# Variants of a minibinder against a Flavobacteriia membrane-binding protein

Target, a membrane-binding protein from Flavobacteriia (possibly one domain of it): MKALMTICGLLFLSFGFAQEVKPTAEEIAPDTYRVKYYHDNGKVMHEGNYVDGKSNGLWKSYDENGGLIAEGSFKDGKKAGLWNFYKGNEVSSVSYEDNTIAEVKKFYTNNLAVK

Starting minibinder, 65 residues: MTEKELYEIYLKFLKILKKQAKYLMDEYIKKNGGKLKAVIFAQRAFDNAVNFFRFFYEGLLAMLQ

A model of the two together, with the target as the first chain:
């Protein structure tokens, strides 16, 4: 039994790690949970907090290489405030009021300007 | 990248997210003895996770244009 499982494990190195990647949830205050969801490769996909089961505060999303691709805040499970979406050096900022888009702006990251 | 390619990536990641969100929901309900309050809490968190991911896709789709 153990020998069979060991052999299967070695044969599956080319499939990555065989086991499902599991999310984590940590209670950081009453009814408040810090959660992380993962890509299949074990890097964080989404992370943020739930309060009373509703998304609350800052949430972030990452690509499979660990690059930040989106971040923004929730209030009582609704999108609120400034949300940023990243692609290369381009930043698209969306301002939300009560789940409704209030404003959209684009910016470009200035690298080497201070050099 | 095309809209169709982005949608296929979105569906792939949504499947992964739903599986993990269900795992957390089931674990929370179990840890709290299956009580109705825990079920409501966990279901709400599940719905919020899925809604977040749909919103994420919509934001990326807008950046393609």
């Amino acid at each position: 039994m153990k020998a069979l499982m060991t052999i299967c494990g070695l044969l599956f190195l080319s499939f990555g790690f065989a086991q499902e990647v599991k999310p984590t949830a940590e209670e950081i205050a009453p009814d408040t949970y810090r959660v992380k969801y993962y890509h299949d490769n074990g890097k964080v996909m989404h992370e943020g907090n739930y309060v009373d089961g509703k998304s609350n505060g800052l949430w972030k999303s990452y690509d499979e290489n660990g690059g930040l691709i989106a971040e923004g805040s929730f209030k009582d499970g609704k999108k609120a405030g400034l949300w940023n979406f990243y692609k290369g050096n381009e930043v698209s900022s969306v301002s939300y009021e009560d789940n409704t888009i209030a404003e959209v702006k684009k910016f470009y990251t200035n690298n080497l300007a201070v050099k | 990248m095309t809209e169709k390619e982005l949608y296929e990536i979105y569906l792939k990641f949504l499947k992964i997210l739903k599986k993990q969100a269900k795992y957390l929901m089931d674990e929370y309900i179990k840890k709290n003895g299956g009580k109705l309050k825990a079920v409501i809490f966990a279901q709400r968190a599940f719905d919020n996770a899925v809604n977040f991911f749909r919103f994420f896709y919509e934001g990326l789709l807008a950046m393609l244009q």

The site spanned the target's strands and adjoining loops. Binder helix 1 lay along target P23, Y37 and M45, while helix 2 ran from the target's D52–S55 loop across H46 and W83 to F85 and S92. All structures were computed, and every binding outcome was judged from those predicted interfaces rather than measured.

## Trial 1: A49->W

A49->W, in helix 2, was predicted to weaken binding greatly relative to the starting design. The alanine only grazed target Y37 and Y50, and tryptophan engaged them no further. Binder N48 lost its hydrogen bond to the target S55 backbone, and contacts shifted along both helices, suggesting that the bulky ring displaced the binder.

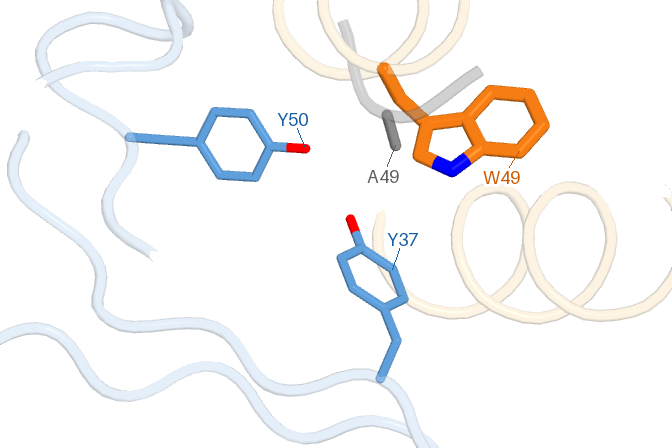
A49->W near target Y37 and Y50, with the old side chain in gray, the new one in orange and target residues in blue. Throughout, dashed lines are the polar contacts of just the one model drawn; the discussion ignores those that don't recur across predictions.

## Trial 2: K19->N/A49->R

Predicted binding also fell sharply with K19->N/A49->R. The arginine reached target Y37 and W59 and hydrogen-bonded to Y50 and S55, but binder F55 lost contact with target W83 and F85. In helix 1, asparagine gave up the lysine's salt bridge to target E20. Crowding at position 49 would fit both trials, although the lost bridge may have contributed here.

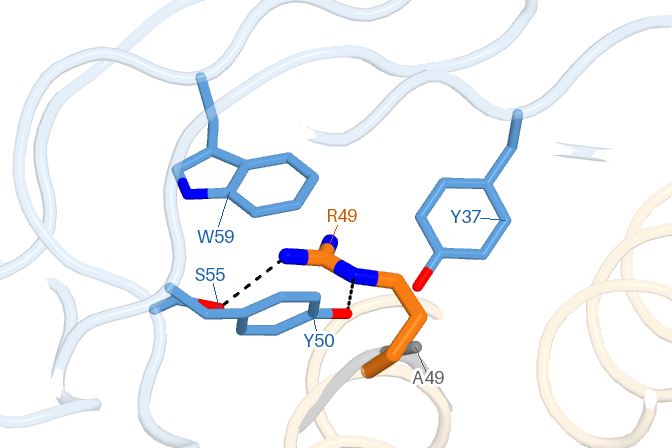
A49->R among target Y37, Y50, S55 and W59.

## Trial 3: F41->I

F41->I was predicted to strengthen binding greatly, and this variant replaced the starting design as the running best. Early in helix 2, the phenylalanine had rested against target D31, Y33, D52 and G53, whereas isoleucine touched only D52. The reduced contact did not itself explain the gain. One possibility is that a large aromatic ring fitted poorly beside these acidic residues, which favor exposure to water.

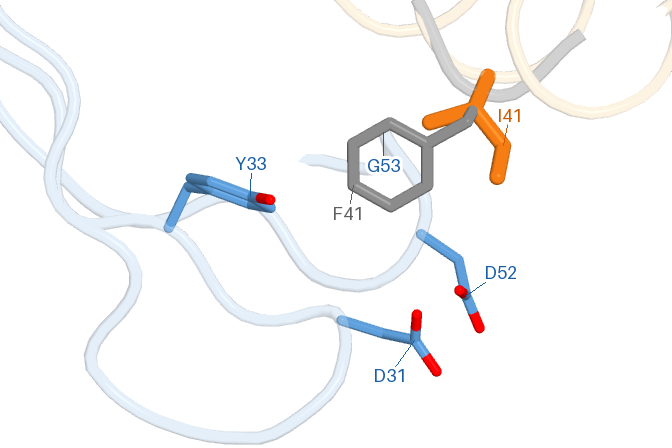
F41->I beside target D31, Y33, D52 and G53.

## Trial 4: M63->Y

Against the new running best, M63->Y was predicted to weaken binding. Near the end of helix 2, methionine had nestled among target F85, Y86, K87, E90 and S92. Tyrosine kept only S92 and added a backbone hydrogen bond with target K106. A flexible chain probably followed this surface better than a rigid ring could.

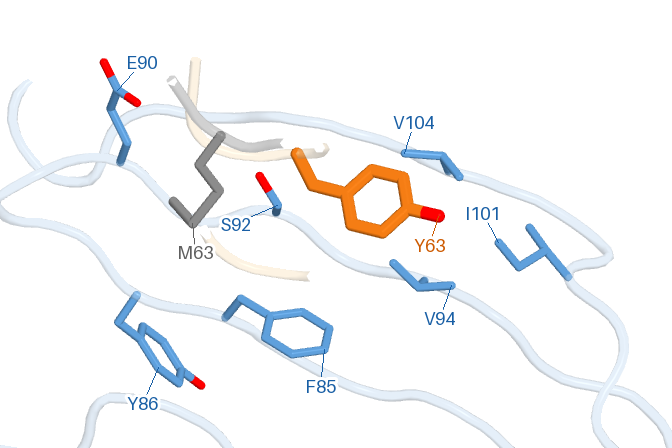
M63->Y with nearby target residues, including F85, Y86, E90 and S92.

## Trial 5: F13->S/M63->E

F13->S/M63->E weakened predicted binding. In helix 1, serine gave up the phenylalanine's contacts with target H39 and E64 and scarcely reached M45. Glutamate formed a hydrogen bond to target S92 and a salt bridge to K106, but it lost the methionine's packing and brought a negative charge close to E90. Those costs may have outweighed the polar gains, though neither edit was tested alone.

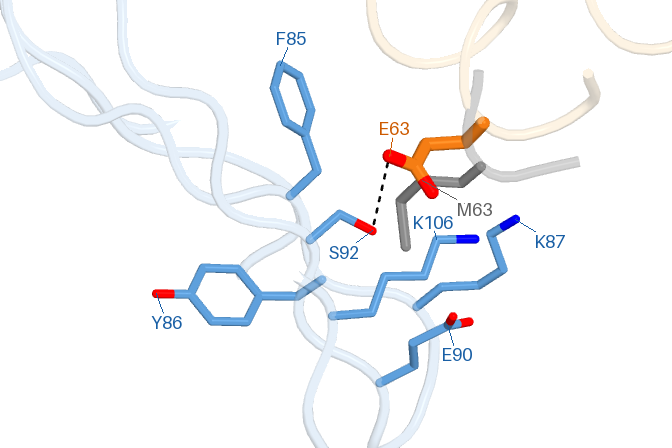
M63->E among target F85, Y86, K87, E90, S92 and K106.

## Trial 6: Q20->I

A large loss of predicted binding followed Q20->I. From helix 1, glutamine had lain against target P23, Y37 and Y38 and hydrogen-bonded to the Y38 backbone. The variant could not be placed reliably on the target, so its contacts were unknown. An isoleucine side chain cannot form that hydrogen bond, which offers a plausible reason for the loss.

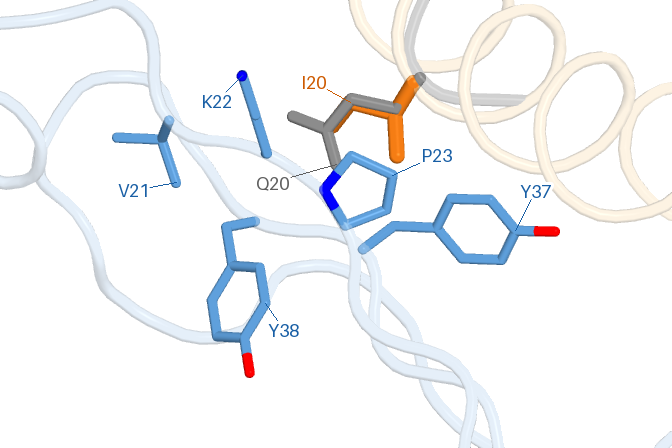
Q20->I, laid onto the earlier design's pose, with target V21, K22, P23, Y37 and Y38.

## Trial 7: L24->W/L64->D

L24->W/L64->D was predicted to weaken binding substantially. In helix 1, tryptophan exchanged the leucine's contacts with target P23 and Y37 for A25 and Y33. At the end of helix 2, aspartate replaced packing against target K87 with a salt bridge. The ring may have been too large, and exposed salt bridges often contribute little, but either edit could have caused the loss.

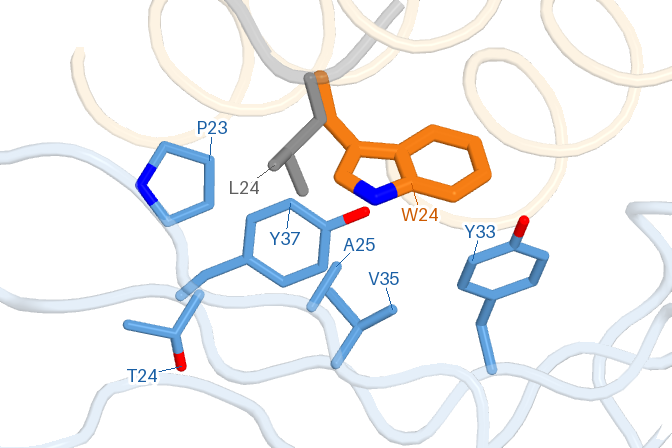
L24->W near target P23, T24, A25, Y33, V35 and Y37.

## Trial 8: A21->S/A45->Y

With A21->S/A45->Y, modelled binding was much weaker. Serine in helix 1, like the alanine before it, only brushed target Y37. In helix 2, A45 had sat close enough to target Y50 and G53 for backbone hydrogen bonds with both. Tyrosine touched these residues and Y33 but lost the bonds, and binder I41 parted from target D52. The larger side chain probably held the helix away from the loop, although its effect was not isolated.

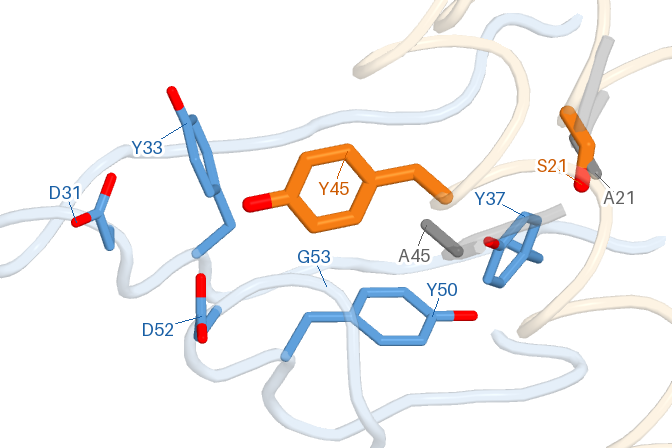
A45->Y and A21->S with target D31, Y33, Y37, Y50, D52 and G53.

## Trial 9: L24->V

L24->V left predicted binding about the same and was not carried forward. The shorter valine retained the leucine's contact with target P23 but no longer reached Y37. Touching Y37 from this position therefore appeared dispensable.

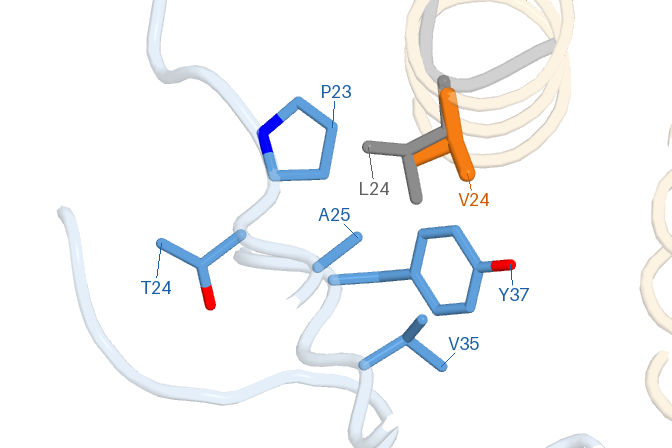
L24->V beside target P23, T24, A25, V35 and Y37.

## Trial 10: R44->S/A45->F

The helix 2 pair R44->S/A45->F greatly weakened predicted binding. Serine still touched target G53 but lacked the arginine's hydrogen bond to the D52 backbone and its contact with K54. Phenylalanine reached target Y33 and kept the backbone hydrogen bond to Y50, yet lost the one with G53. Both aromatic replacements of binder A45 thus came with loss of the G53 bond, suggesting limited room there, though each had a companion edit.

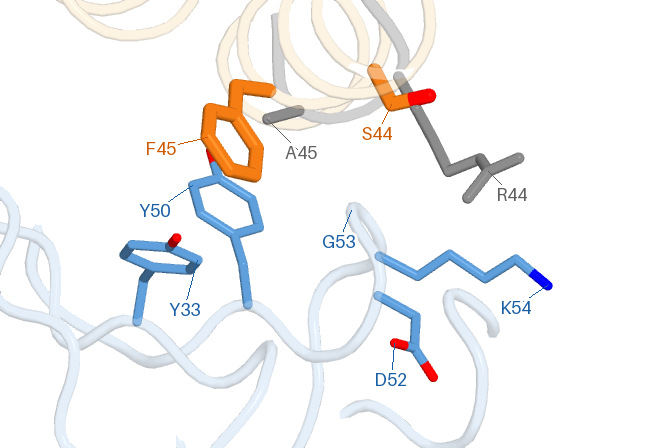
A45->F and R44->S with target Y33, Y50, D52, G53 and K54.

## Trial 11: F53->M/F55->D

F53->M/F55->D was predicted to strengthen binding, and both edits joined F41->I in the running best. Midway along helix 2, methionine kept the contact with target H46 while losing M45. Aspartate gave up the ring's contacts with target F85 and Y96, stayed against K79 and W83, and formed a salt bridge with K79. Pairing with the lysine's positive charge may have helped, but its contribution could not be separated from that of the methionine.

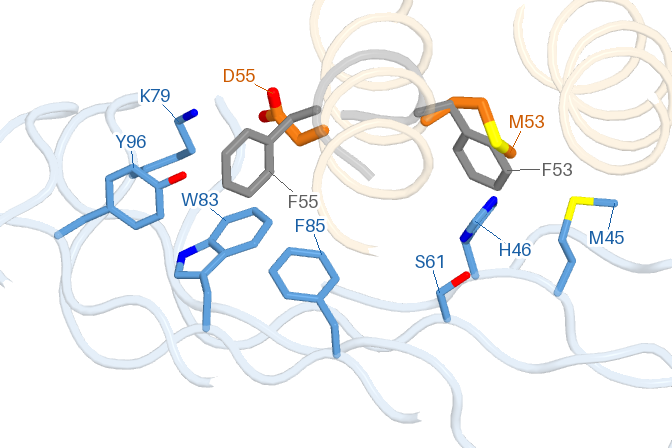
F55->D and F53->M with target M45, H46, S61, K79, W83, F85 and Y96.

## Trial 12: I16->L

I16->L made no appreciable difference to predicted binding, so the running best kept isoleucine. Both side chains met target D40 and M45 from helix 1, consistent with their shared size and nonpolar character. New contacts from binder L17 to target M45 and from binder F56 to target H46 brought no evident benefit.

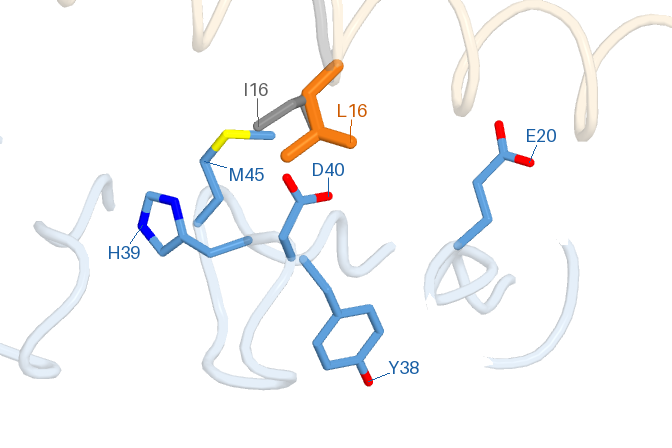
I16->L near target E20, Y38, H39, D40 and M45.

## Trial 13: L17->Q/I41->R

Binding was predicted to weaken with L17->Q/I41->R. In helix 1, glutamine kept the leucine's contact with target Y37 and added M45 and H46. Arginine remained against target D52 and formed salt bridges with both it and D31. Elsewhere, binder F13, I16 and D55 lost contact with target E64, D40 and W83, respectively. Those losses, or the cost of partly burying a polar amide, may have offset the bridges, but the contacts did not settle the cause.

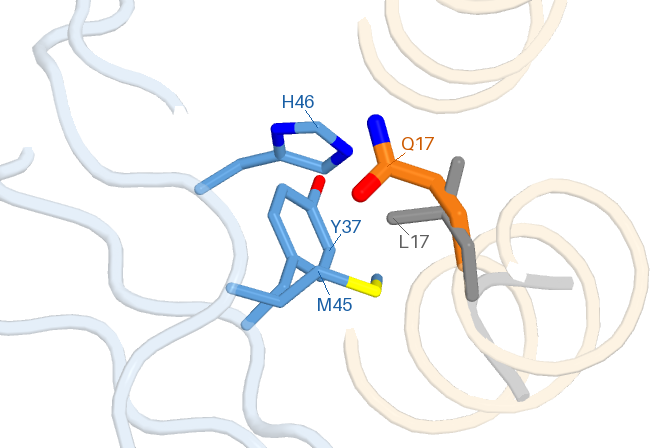
L17->Q beside target Y37, M45 and H46.

## Trial 14: F13->T/F56->V

F13->T/F56->V strengthened predicted binding, and both edits entered the running best. Threonine lay against target M45, whereas the phenylalanine had met H39 and E64. In helix 2, valine retained target S61 and A70 and added I69. Binder L17, L24 and A49 gained contacts with target M45, A25 and Y37, respectively, while binder L60 lost target F85. The smaller side chains may have let the helices settle more snugly, although neither edit could be credited alone.

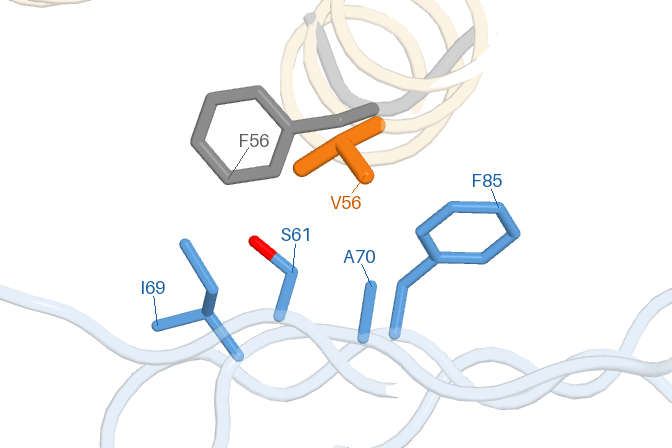
F56->V among target S61, I69, A70 and F85.

## Trial 15: L24->I/R44->Q

Predicted binding was essentially unchanged by L24->I/R44->Q, and neither edit was retained. Isoleucine kept target P23 and Y37 but lost A25. Glutamine reproduced the arginine's hydrogen bond to the target D52 backbone and its contacts with G53 and K54, suggesting that position 44 did not require a positive charge.

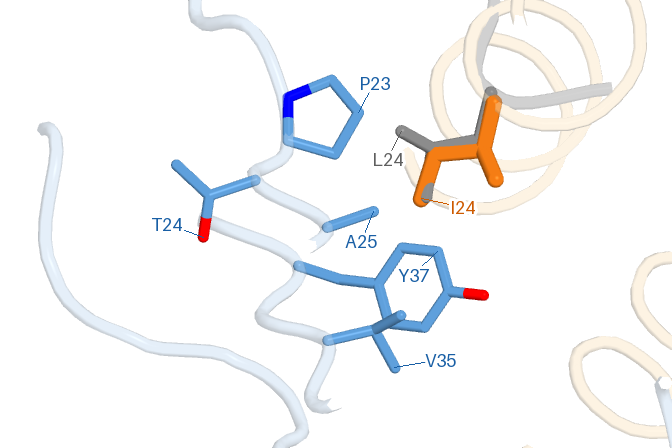
L24->I near target P23, T24, A25, V35 and Y37.

## Trial 16: I41->T

I41->T was predicted to leave binding about level, and the running best stood. Threonine touched target D52 as isoleucine had, and binder R44 gained a salt bridge to the same residue. A compact, branched shape seemed to matter more at position 41 than a wholly nonpolar side chain.

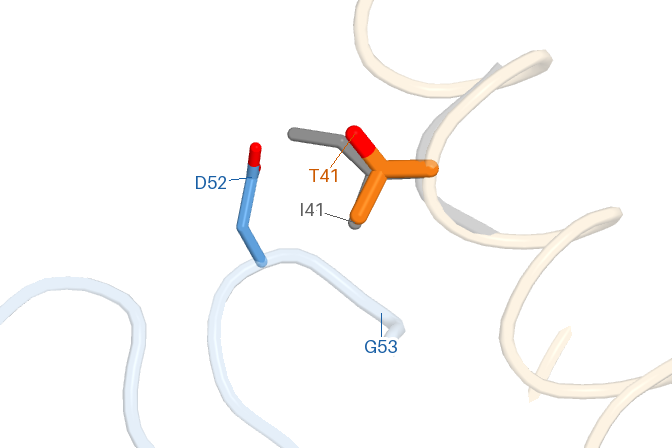
I41->T beside target D52 and G53.

## The best design and what the target favors

The best design of the series carried F13->T/F41->I/F53->M/F55->D/F56->V. Its interface was modelled with confidence, and it was predicted to bind much more strongly than the starting design.

Final sequence: MTEKELYEIYLKTLKILKKQAKYLMDEYIKKNGGKLKAVIIAQRAFDNAVNFMRDVYEGLLAMLQ

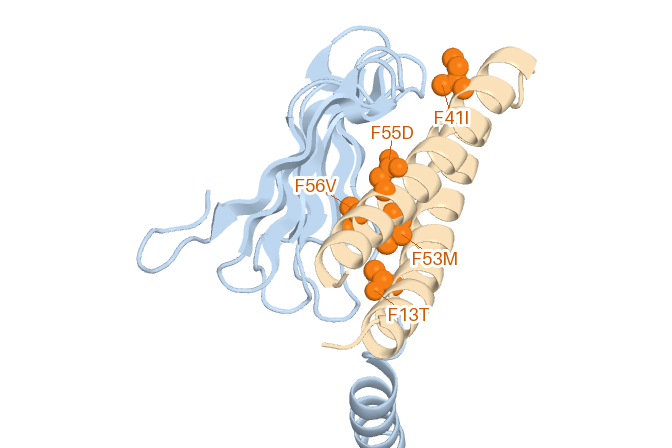
The whole final complex, with the target in pale blue, the binder in pale orange and the side chains that differ from the start as orange spheres.

On binder helix 1, the predictions favored glutamine at position 20, hydrogen-bonded to the target Y38 backbone. Around it they favored moderately sized aliphatic side chains at positions 16, 17 and 24, covering target M45, Y37 and P23.

On helix 2, they favored a compact branched residue at 41, a side chain at 44 able to hydrogen-bond to the target D52 backbone, and alanine at 45 and 49. Further along, they favored aspartate at 55 facing target K79, together with methionine at 53, and valine at 56, together with threonine at 13 on the other helix. Flexible methionine suited position 63, beside target F85 and S92. Binder N48, hydrogen-bonded to target S55, and binder F52, set among target H46, W59, F74 and W83, also carried the modelled interface but were never varied.

The predictions disfavored phenylalanine at 41, large side chains at 49, isoleucine at 20 and tyrosine at 63. Paired edits argued less directly against aromatic rings at 24 and 45 and against an acid near target E90. Overall, the predictions favored a close fit that preserved hydrogen bonds to the target's backbone, and added contacts or salt bridges did not reliably improve a design.